The target in this talk was the gliding motility-associated C-terminal domain-containing protein from Owenweeksia hongkongensis, and the binder was a 64-residue miniprotein. The two sequences were as follows.

Target: MTRILSFLFLVTALVSCIEAKDSTVAPYGIFIPNAFSPNGDGVNDILKPVFPPSTPPLQSYNFEIYDGDLIQVFNTTDTSKAWDGKSSNGKTLPEATYYFNLNGEYVTGEKYEVSGGIALMRP

Starting binder: GPPFYYSFEDLEYIFEAQLGDNFNENVRRIVVEELNKYMRGRPLTQEEASKVVFKIMRKIREAQ

Predicted starting complex, target first:
């Protein structure tokens, strides 16, 4: 029993390290804001991932937003599009924690996938 | 994998990308001044960058 529990812990720890699944930390220098306040004042009104110039060019790009029930509320494959805190049909979404998934492939063939939380604030 | 570190230029680019047309000369000046204070010549981790970006965005809002 104790040896089985120790083995499961080691396997779990290795998987966690290999996947690098720190919730808000993006590998490869991708920056995803963890909060914004879409109130129309020109600051923090939109949310989108930022790929610094030091990262390779993208082959593909998928950015998805989910609510607390994990229902998709926004998605885009266009790097110029940003989330303004509305659903895909234009409905204003409430203050809450939302969840993103960002995935795709660099032109090098390397894949990227990042997930995390986003605080939508309506002060 | 190894942690990524954000240079001053990386962070300035992040602000330009996030603010778009609202990244005017006055806003850029605020960003440069505040980044110099927080970074003091060293790059930031992803966690530090997230906190600094949020704090500076609030300062930009207050200046408007």
């Amino acid at each position: 029993m104790t040896r089985i529990l120790s083995f499961l812990f080691l396997v779990t720890a290795l998987v966690s390290c290999i996947e690098a699944k720190d919730s808000t930390v993006a590998p490869y220098g991708i920056f995803i804001p963890n909060a914004f306040s879409p109130n129309g004042d020109g600051v923090n009104d939109i949310l989108k991932p930022v790929f610094p110039p030091s990262t390779p060019p993208l082959q593909s790009y998928n950015f998805e937003i989910y609510d607390g029930d994990l229902i998709q509320v926004f998605n885009t494959t266009d790097t110029s599009k940003a989330w303004d805190g509305k659903s895909s049909n234009g409905k204003t979404l409430p203050e809450a924690t939302y969840y993103f998934n960002l995935n795709g492939e660099y032109v090098t063939g390397e894949k990227y996938e990042v997930s995390g939380g986003i605080a939508l604030m309506r002060p | 994998g190894p942690p990524f570190y954000y240079s001053f230029e990386d962070l300035e680019y992040i602000f330009e990308a996030q603010l778009g047309d609202n990244f005017n000369e006055n806003v850029r000046r605020i960003v440069v001044e505040e980044l110099n204070k927080y970074m003091r010549g060293r790059p930031l981790t992803q966690e530090e960058a997230s906190k600094v970006v949020f704090k500076i965005m609030r300062k930009i809002r207050e200046a408007q």

The part of the target that concerns us was built from loops. It ran from Tyr28 to Asn34, on through Ser37, Asn39 and the stretch from Asp41 to Asn44, then along Ile46 to Ser54, with Met121 close by. Most of it was nonpolar, with valines, prolines and Phe31, but it also offered exposed backbone, one acid at Asp41 and one base at Lys48. Every structure and every verdict on binding here was a model's reasonable guess, and nothing was measured.

For the starting binder, the model could not settle on a reliable way of docking, so we began without a trusted set of contacts. Each mutant was built on the best design so far, which I will call the reference.

## Mutant 1: positions 12 and 50

The first mutant carried two substitutions, leucine in place of Glu12 on helix 1 and glutamine in place of Ser50 on helix 3. With no dependable pose, neither old residue could be assigned a partner on the target.

Judged against the reference, the pair conferred much improved predicted binding, and this mutant became the new reference. Gln50 now lay against the target's Phe31, Pro33 and Asn34, and its side chain hydrogen-bonded to the backbone of Ile32 and Asn34. Leu12 made no lasting contact with the target. Glutamine is longer than serine and still polar, which probably helped it reach that backbone, but the two substitutions were never separated.

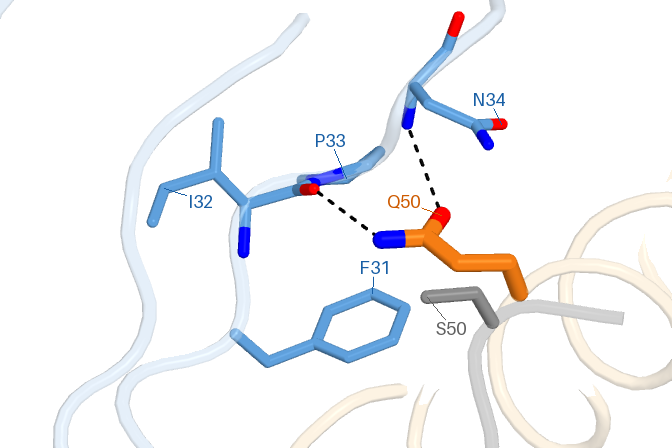
Glutamine in place of Ser50, with the old side chain in gray, the new one in orange and the target's Phe31, Ile32, Pro33 and Asn34 in blue. Only one of the repeated predictions is pictured each time, with dashes for its possible hydrogen bonds; the text goes by what most predictions agree on, which may be fewer bonds.

## Mutant 2: positions 18 and 61

Here lysine took the place of Gln18 on helix 1, and methionine the place of Arg61 near the end of helix 3. In the reference, Gln18 rested on the target's Val50. Arg61 did much more: it formed a salt bridge with Asp41, hydrogen-bonded to Ser37 and Asn39 and to the backbone of Ser37 and Val43, and lay against Asp41 and Val43.

The double variant was a drop, predicted to bind the target far worse, and the reference stayed. The model no longer gave a dependable pose, so no new contacts could be read. Methionine has no charge to offer Asp41, which is a likely part of the loss, though the lysine at 18 may have contributed.

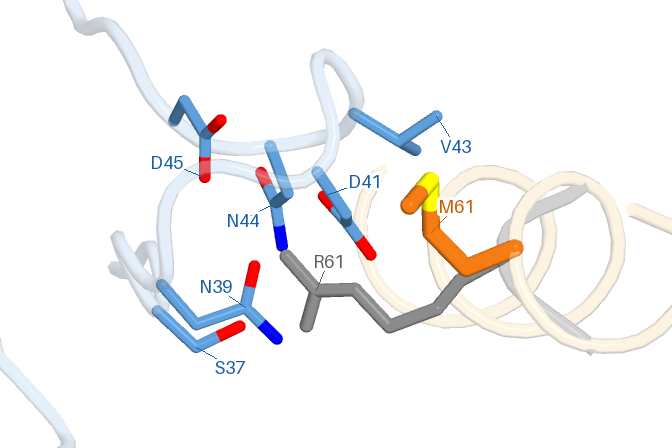
Methionine in place of Arg61, laid onto the earlier design's pose, with the target's Ser37, Asn39, Asp41, Val43, Asn44 and Asp45.

## Mutant 3: position 21

The third mutant had a single substitution, glutamic acid in place of Asp21, in the loop after helix 1. Asp21 had no lasting contact with the target.

The variant looked like neither a better nor a worse binder than the reference in the model, so the reference was kept. Glu21 found no partner either. Elsewhere, the contacts of Tyr6 with Gly29 and of Ala49 with Phe31 dropped out, with no visible effect on the prediction. The new residue kept the negative charge and pointed at nothing, which probably explains the quiet result.

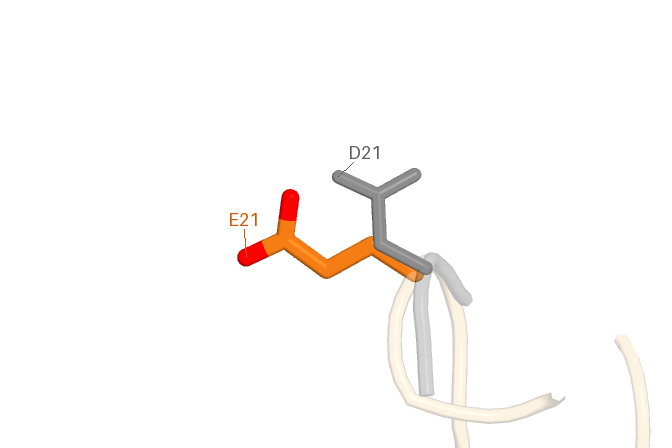
Glutamic acid in place of Asp21, with no target residue close enough to be drawn.

## Mutant 4: position 50

We return to helix 3, with histidine in place of Gln50. The glutamine touched Phe31, Pro33 and Asn34 and hydrogen-bonded to the backbone of Ile32 and Asn34.

With histidine at 50, the binder was predicted to hold the target more loosely, and the reference did not change. His50 kept Phe31 and the bond to the backbone of Ile32, but lost Pro33 and everything at Asn34. Ala49 also let go of Phe31, and Phe54 of Ala35 and Met121, while Asp10 gained Pro52. The shorter reach of histidine may have cost it the Asn34 end of the site.

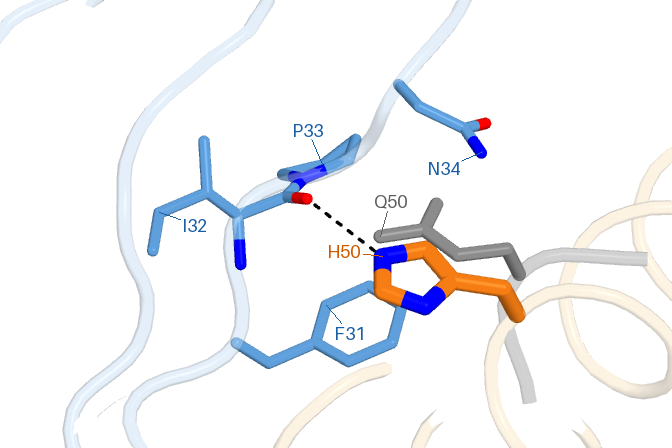
Histidine in place of Gln50, with the target's Phe31, Ile32, Pro33 and Asn34.

## Mutant 5: positions 19 and 49

This mutant combined proline in place of Leu19 on helix 1 with leucine in place of Ala49 on helix 3. Leu19 had been resting on the target's Val43, and Ala49 on Phe31.

Under this pair, predicted affinity for the target went down sharply, and the reference remained. The pose was lost, so neither new residue could be given a contact. Proline fits poorly within a helix, and leucine is much bulkier than alanine; either could be to blame, and the pair cannot tell us which.

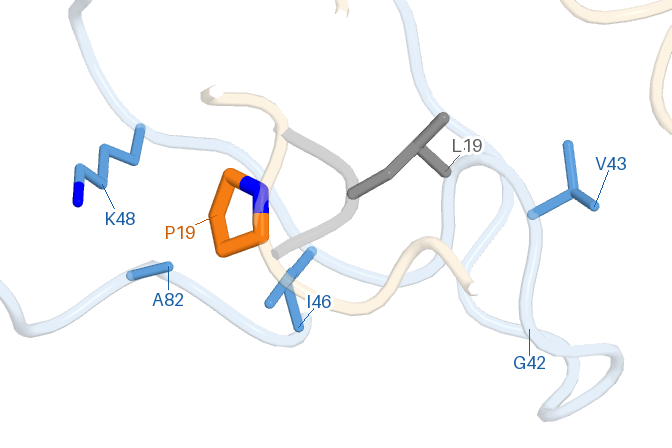
Proline in place of Leu19, with the target's Gly42, Val43, Ile46, Lys48 and Ala82.

## Mutant 6: position 13

Next came leucine in place of Tyr13 on helix 1. The tyrosine had lain against both Val50 and Pro53 of the target.

Judged against the reference, this substitution conferred improved predicted binding, and it was carried forward. Curiously, Leu13 touched only Pro53. Ala17 moved from Val50 to Lys48, and Gln18 gave up its contact with Val50. The contact list got no richer, so it does not explain the gain. A smaller side chain may simply have suited the spot better.

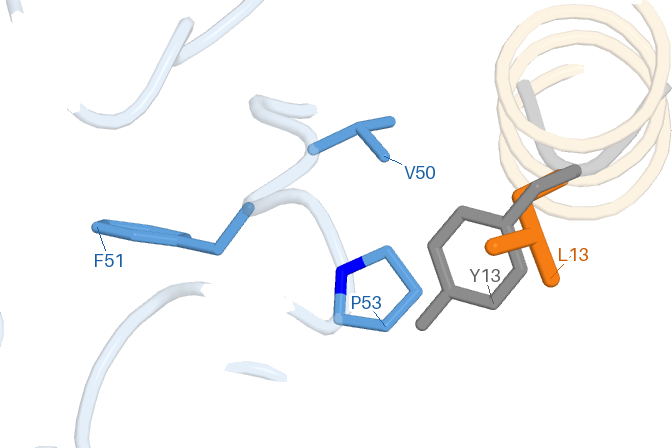
Leucine in place of Tyr13, with the target's Val50, Phe51 and Pro53.

## Mutant 7: positions 50 and 54

Two substitutions on helix 3 followed: methionine in place of Gln50 and aspartic acid in place of Phe54. Gln50 still had its contacts with Phe31, Pro33 and Asn34 and its two backbone hydrogen bonds, while Phe54 covered Ala35 and Met121.

The double variant was a drop, with binding modelled as far worse, and the reference stood. Met50 kept Phe31 and Asn34 but made no hydrogen bonds, and Asp54 touched nothing lasting. Leu19 lost Val43 and Ala49 lost Phe31. A nonpolar side chain at 50 and a charged one at 54 both look like poor matches for what was there, but their shares cannot be divided.

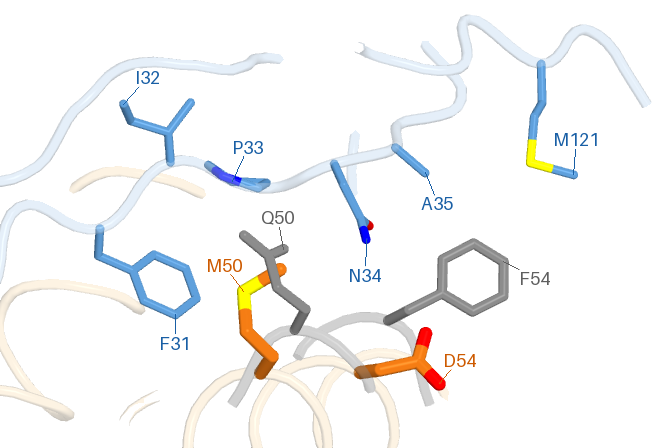
Methionine in place of Gln50 and aspartic acid in place of Phe54, with the target's Phe31, Ile32, Pro33, Asn34, Ala35 and Met121.

## Mutant 8: position 13

Back on helix 1, isoleucine was put in place of Leu13, the residue resting on Pro53.

In the model, the variant looked like neither a better nor a worse binder than the reference, which was therefore retained. Ile13 rested on Pro53 just as the leucine had. The two side chains are equally nonpolar and equal in size, so the tie is easy to accept.

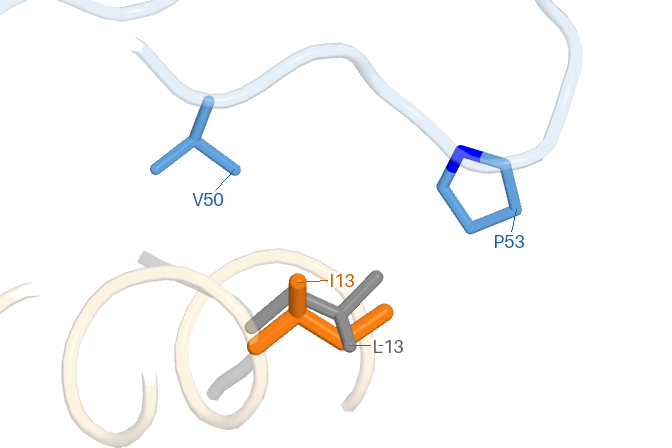
Isoleucine in place of Leu13, with the target's Val50 and Pro53.

## Mutant 9: positions 54 and 61

This one paired isoleucine in place of Phe54 with asparagine in place of Arg61. Phe54 was seated on Ala35 and Met121. Arg61 held its salt bridge with Asp41 and its hydrogen bonds to Ser37, Asn39 and the backbone of Ser37 and Val43.

With both in place, the binder was predicted to hold the target far more loosely, and the reference stayed put. Ile54 only grazed Asn34 and Ala35, and Asn61 was left with Val43 alone. Asparagine is shorter and uncharged, so it could not replace the salt bridge; that probably mattered, though the change at 54 came along with it.

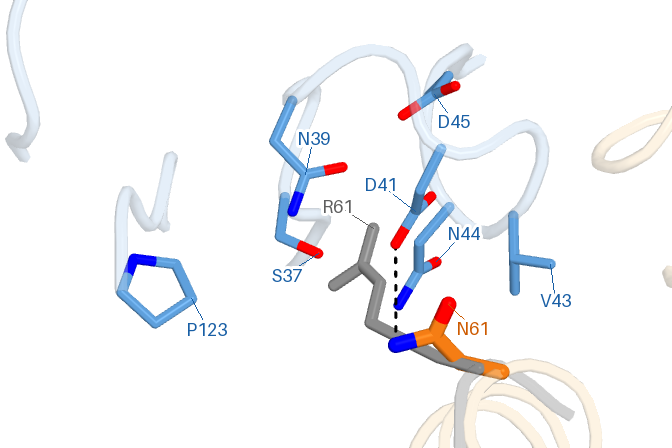
Asparagine in place of Arg61, with the target's Ser37, Asn39, Asp41, Val43, Asn44, Asp45 and Pro123.

## Mutant 10: position 6

The loop before helix 1 came next, with lysine in place of Tyr6. The tyrosine lay against Gly29 and Phe31 and hydrogen-bonded to the backbone of Gly29.

Under this single substitution, predicted affinity for the target went down by a large margin, and the reference was unchanged. The model lost its dependable pose, so Lys6 had no contacts to report. Lysine has no aromatic ring to set against Phe31, and that is the likeliest reason.

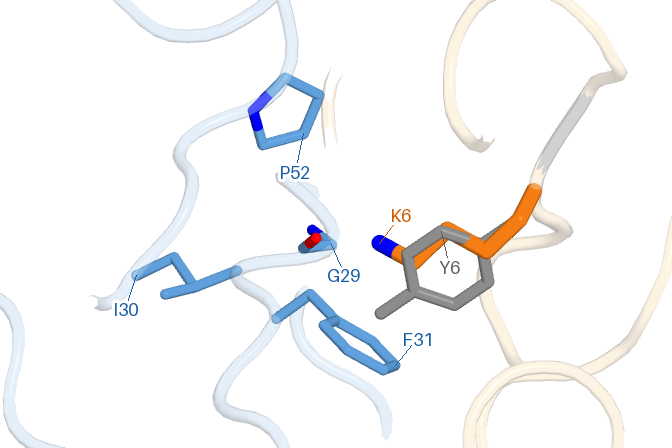
Lysine in place of Tyr6, laid onto the earlier design's pose, with the target's Gly29, Ile30, Phe31 and Pro52.

## Mutant 11: position 50

Position 50 came up again, this time with lysine in place of Gln50, whose contacts with Phe31, Pro33 and Asn34 and with the backbone of Ile32 and Asn34 were all intact.

Judged against the reference, the substitution conferred greatly diminished predicted binding, so it was not kept. Lys50 held on to Phe31 only. Gln46, nearby on the same helix, picked up a hydrogen bond to the backbone of Ile30, which evidently did not compensate in the model. Trading a neutral amide for a positive charge seems to have suited this backbone-lined spot badly.

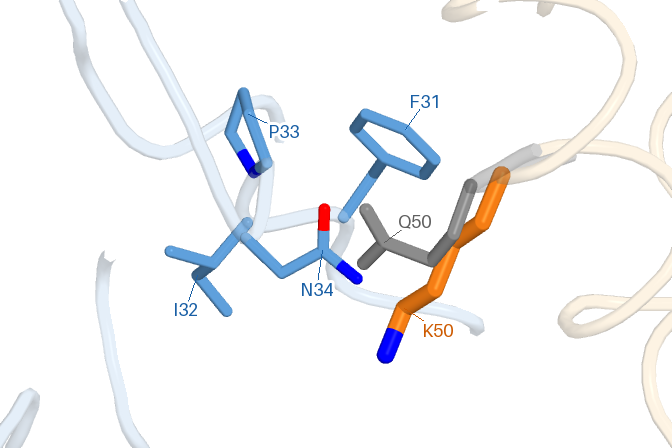
Lysine in place of Gln50, with the target's Phe31, Ile32, Pro33 and Asn34.

## Mutant 12: positions 3 and 46

Here leucine replaced Pro3 in the opening loop, and arginine replaced Gln46 on helix 3. Pro3 had no lasting contact, and Gln46 only brushed Ile30 and Phe31.

The double variant was no gain and no loss in predicted binding, and the reference was kept. Leu3 remained without a partner, and Arg46 just skimmed Phe31. Both positions sat at the margin of the interface, which probably accounts for the lack of effect.

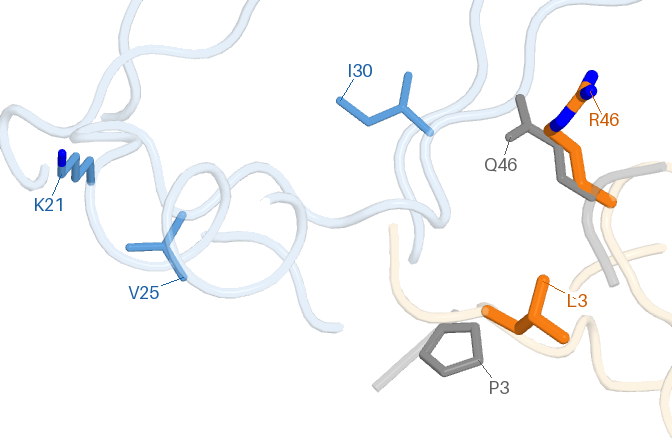
Arginine in place of Gln46 and leucine in place of Pro3, with the target's Lys21, Val25 and Ile30.

## Mutant 13: positions 13 and 49

This mutant had phenylalanine in place of Leu13 and valine in place of Ala49. The leucine rested on Pro53, the alanine on Phe31.

In the model, it looked like a much worse binder than the reference, which stayed in place. Phe13 reached Val50 as well as Pro53, and Val49 still met Phe31. Ala17 and Gln18 both turned to Val50, while Ala17 lost Lys48, Gln18 lost Pro33 and Leu19 lost Val43. Both new side chains were larger than the old, and the added bulk may have shifted helix 1, but the pair leaves the cause open.

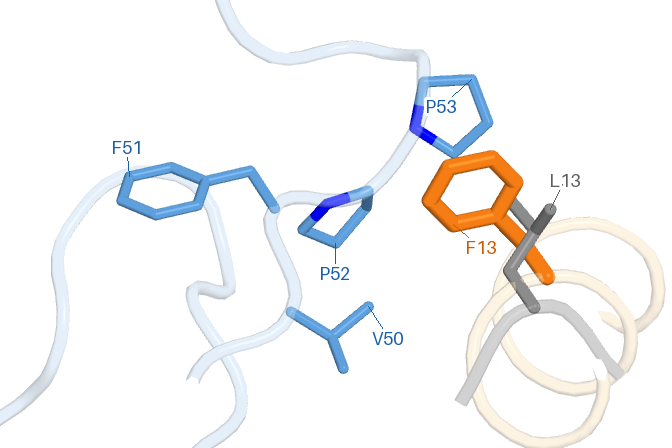
Phenylalanine in place of Leu13, with the target's Val50, Phe51, Pro52 and Pro53.

## Mutant 14: positions 4 and 14

Isoleucine in place of Phe4, in the opening loop, was joined by leucine in place of Ile14 on helix 1. Phe4 was nestled against Tyr28, Gly29 and Pro52, and Ile14 against Phe31 and Val50.

With these two substitutions, the binder was predicted to hold the target far more loosely, and the reference survived. No dependable pose remained. Leucine and isoleucine are close in size and character, so the lost aromatic ring at 4 is the more natural suspect, but that was not isolated.

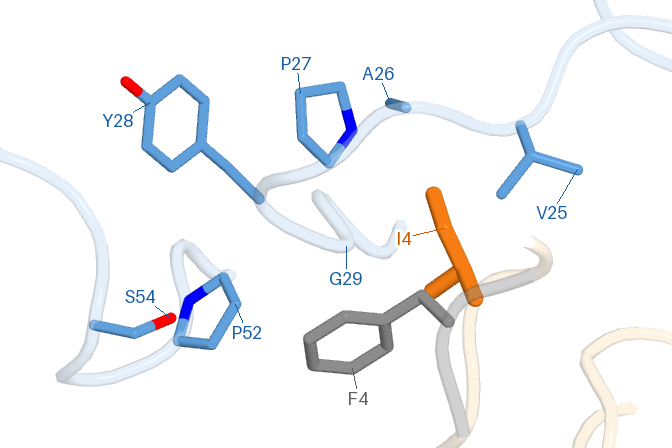
Isoleucine in place of Phe4, laid onto the earlier design's pose, with the target's Val25, Ala26, Pro27, Tyr28, Gly29, Pro52 and Ser54.

## Mutant 15: position 60

Near the end of helix 3, histidine was put in place of Ile60, which had rested on the target's Val43.

Under this substitution, predicted affinity for the target went down steeply, and the reference was retained. His60 made no lasting contact. Leu19 also left Val43, and Asn22 lost both its packing on Gly42 and its hydrogen bond to that residue's backbone; Arg61 gained a contact with Ser37. A more polar side chain was probably a poor partner for a valine.

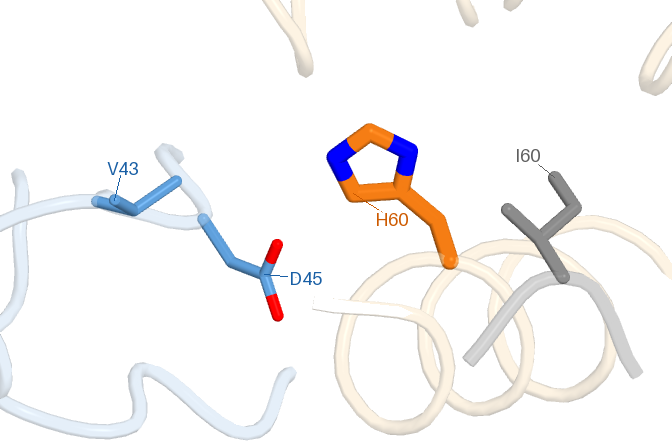
Histidine in place of Ile60, with the target's Val43 and Asp45.

## Mutant 16: position 4

The opening loop returned with tyrosine in place of Phe4, which lay against Tyr28, Gly29 and Pro52.

Judged against the reference, this substitution conferred improved predicted binding, and it became the new reference. Tyr4 kept all three of the old partners. The one addition was at Tyr6, which now hydrogen-bonded to the backbone of Ile30 as well. Tyrosine preserves the aromatic ring, which fits the unchanged packing, but the contacts only hint at the source of the gain.

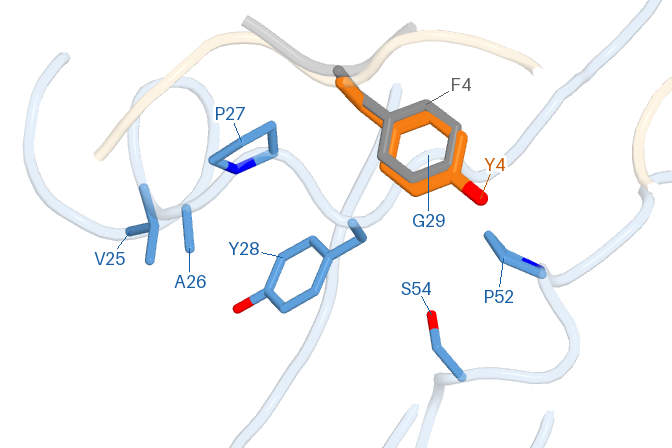
Tyrosine in place of Phe4, with the target's Val25, Ala26, Pro27, Tyr28, Gly29, Pro52 and Ser54.

## Mutant 17: position 18

Now methionine stood in place of Gln18 on helix 1. By this stage the glutamine was resting on Pro33 and hydrogen-bonding to the backbone of Lys48.

The variant was a drop, predicted to bind the target far worse, and the reference stayed. Met18 kept Pro33 but not the hydrogen bond. Ala17 swapped Lys48 for Val50, and Met57 lost Val43. Methionine's nonpolar side chain could not replace the polar link to Lys48, and this is the probable cost.

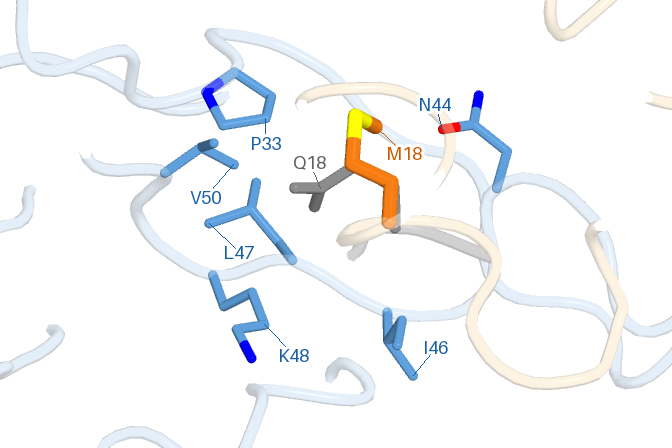
Methionine in place of Gln18, with the target's Pro33, Asn44, Ile46, Leu47, Lys48 and Val50.

## Mutant 18: positions 13 and 17

This mutant placed tyrosine in place of Leu13 and glutamic acid in place of Ala17, both on helix 1. Leu13 rested on Pro53, and Ala17 on Lys48.

In the model, it looked like a worse binder than the reference, which was not replaced. Yet the contacts had multiplied: Tyr13 met Val50, Pro52 and Pro53, and Glu17 formed a salt bridge with Lys48 while touching Val50. The contacts therefore do not explain the decline, and the two substitutions cannot be told apart.

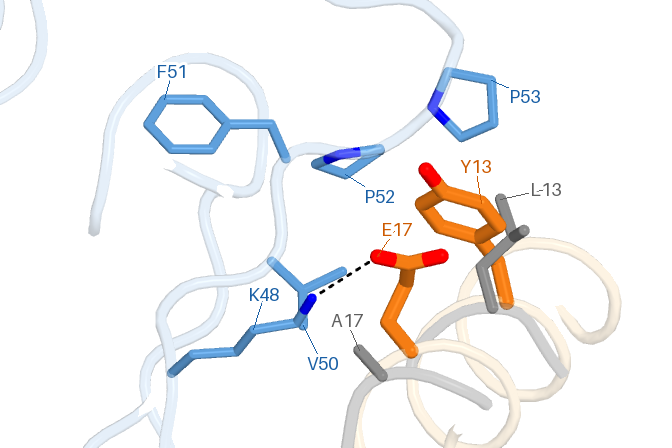
Tyrosine in place of Leu13 and glutamic acid in place of Ala17, with the target's Lys48, Val50, Phe51, Pro52 and Pro53.

## Mutant 19: positions 13 and 24

Tyrosine in place of Leu13 appeared once more, now with threonine in place of Asn24 in the loop after helix 1. Leu13 rested on Pro53, and Asn24 had no lasting contact.

With this pair, the binder was predicted to hold the target more loosely, and the reference stood. Tyr13 again met Val50, Pro52 and Pro53, and Thr24 touched nothing. Ala17 and Gln18 moved onto Val50, while Ala17 left Lys48 and Tyr4 left Pro52. The larger ring at 13 may have crowded its neighbours, though threonine's part was not tested alone.

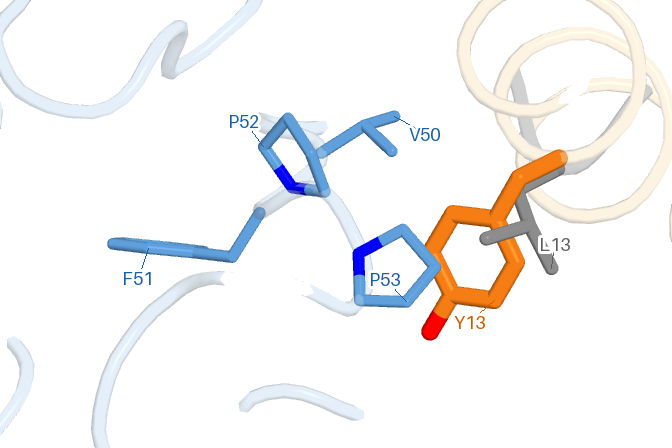
Tyrosine in place of Leu13, with the target's Val50, Phe51, Pro52 and Pro53.

## The final design

The best design was therefore mutant 16, which differed from the start by tyrosine at 4, leucine at 12, leucine at 13 and glutamine at 50. It was predicted to bind far better than the starting binder, and the model now placed it with confidence.

Final binder: GPPYYYSFEDLLLIFEAQLGDNFNENVRRIVVEELNKYMRGRPLTQEEAQKVVFKIMRKIREAQ

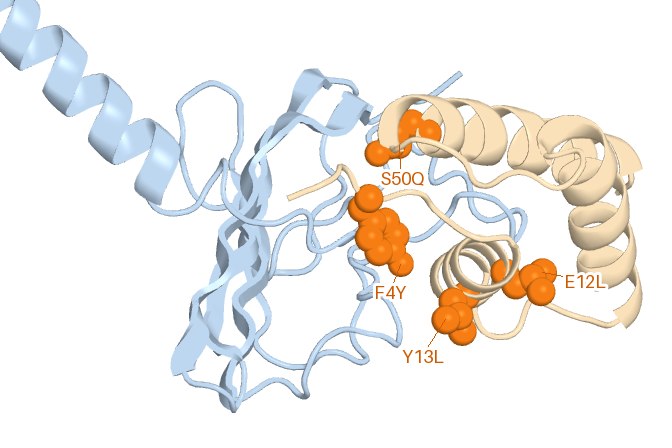
The whole final complex, with the target in pale blue, the binder in pale orange and the side chains that differ from the start as orange spheres.

## What this site asks of a binder

The predictions favored aromatic side chains in the opening loop. Tyr6 against Gly29 and Phe31 could not become lysine, and at position 4 tyrosine outdid phenylalanine beside Tyr28, Gly29 and Pro52; isoleucine there failed, but only in company.

On helix 1, position 13 favored a mid-sized nonpolar residue facing Pro53. Leucine beat tyrosine directly and tied with isoleucine, and the later aromatic variants, all in pairs, fell short. Position 18 favored glutamine, with its polar link to the backbone of Lys48.

On helix 3, glutamine at 50 was the clearest preference: histidine and lysine each did worse alone, and methionine did worse in a pair. Position 60 wanted a nonpolar residue for Val43. Arginine at 61, paired with Asp41, looked valuable, though both of its replacements came with a second change. The same caution covers phenylalanine at 54 and the small alanine at 49.

What the predictions advised against was charge or lost polarity at position 50, polar groups facing Val43, and bulk at 13 added merely to collect contacts. Positions 3, 21 and 46 tolerated the changes tried and offered little leverage.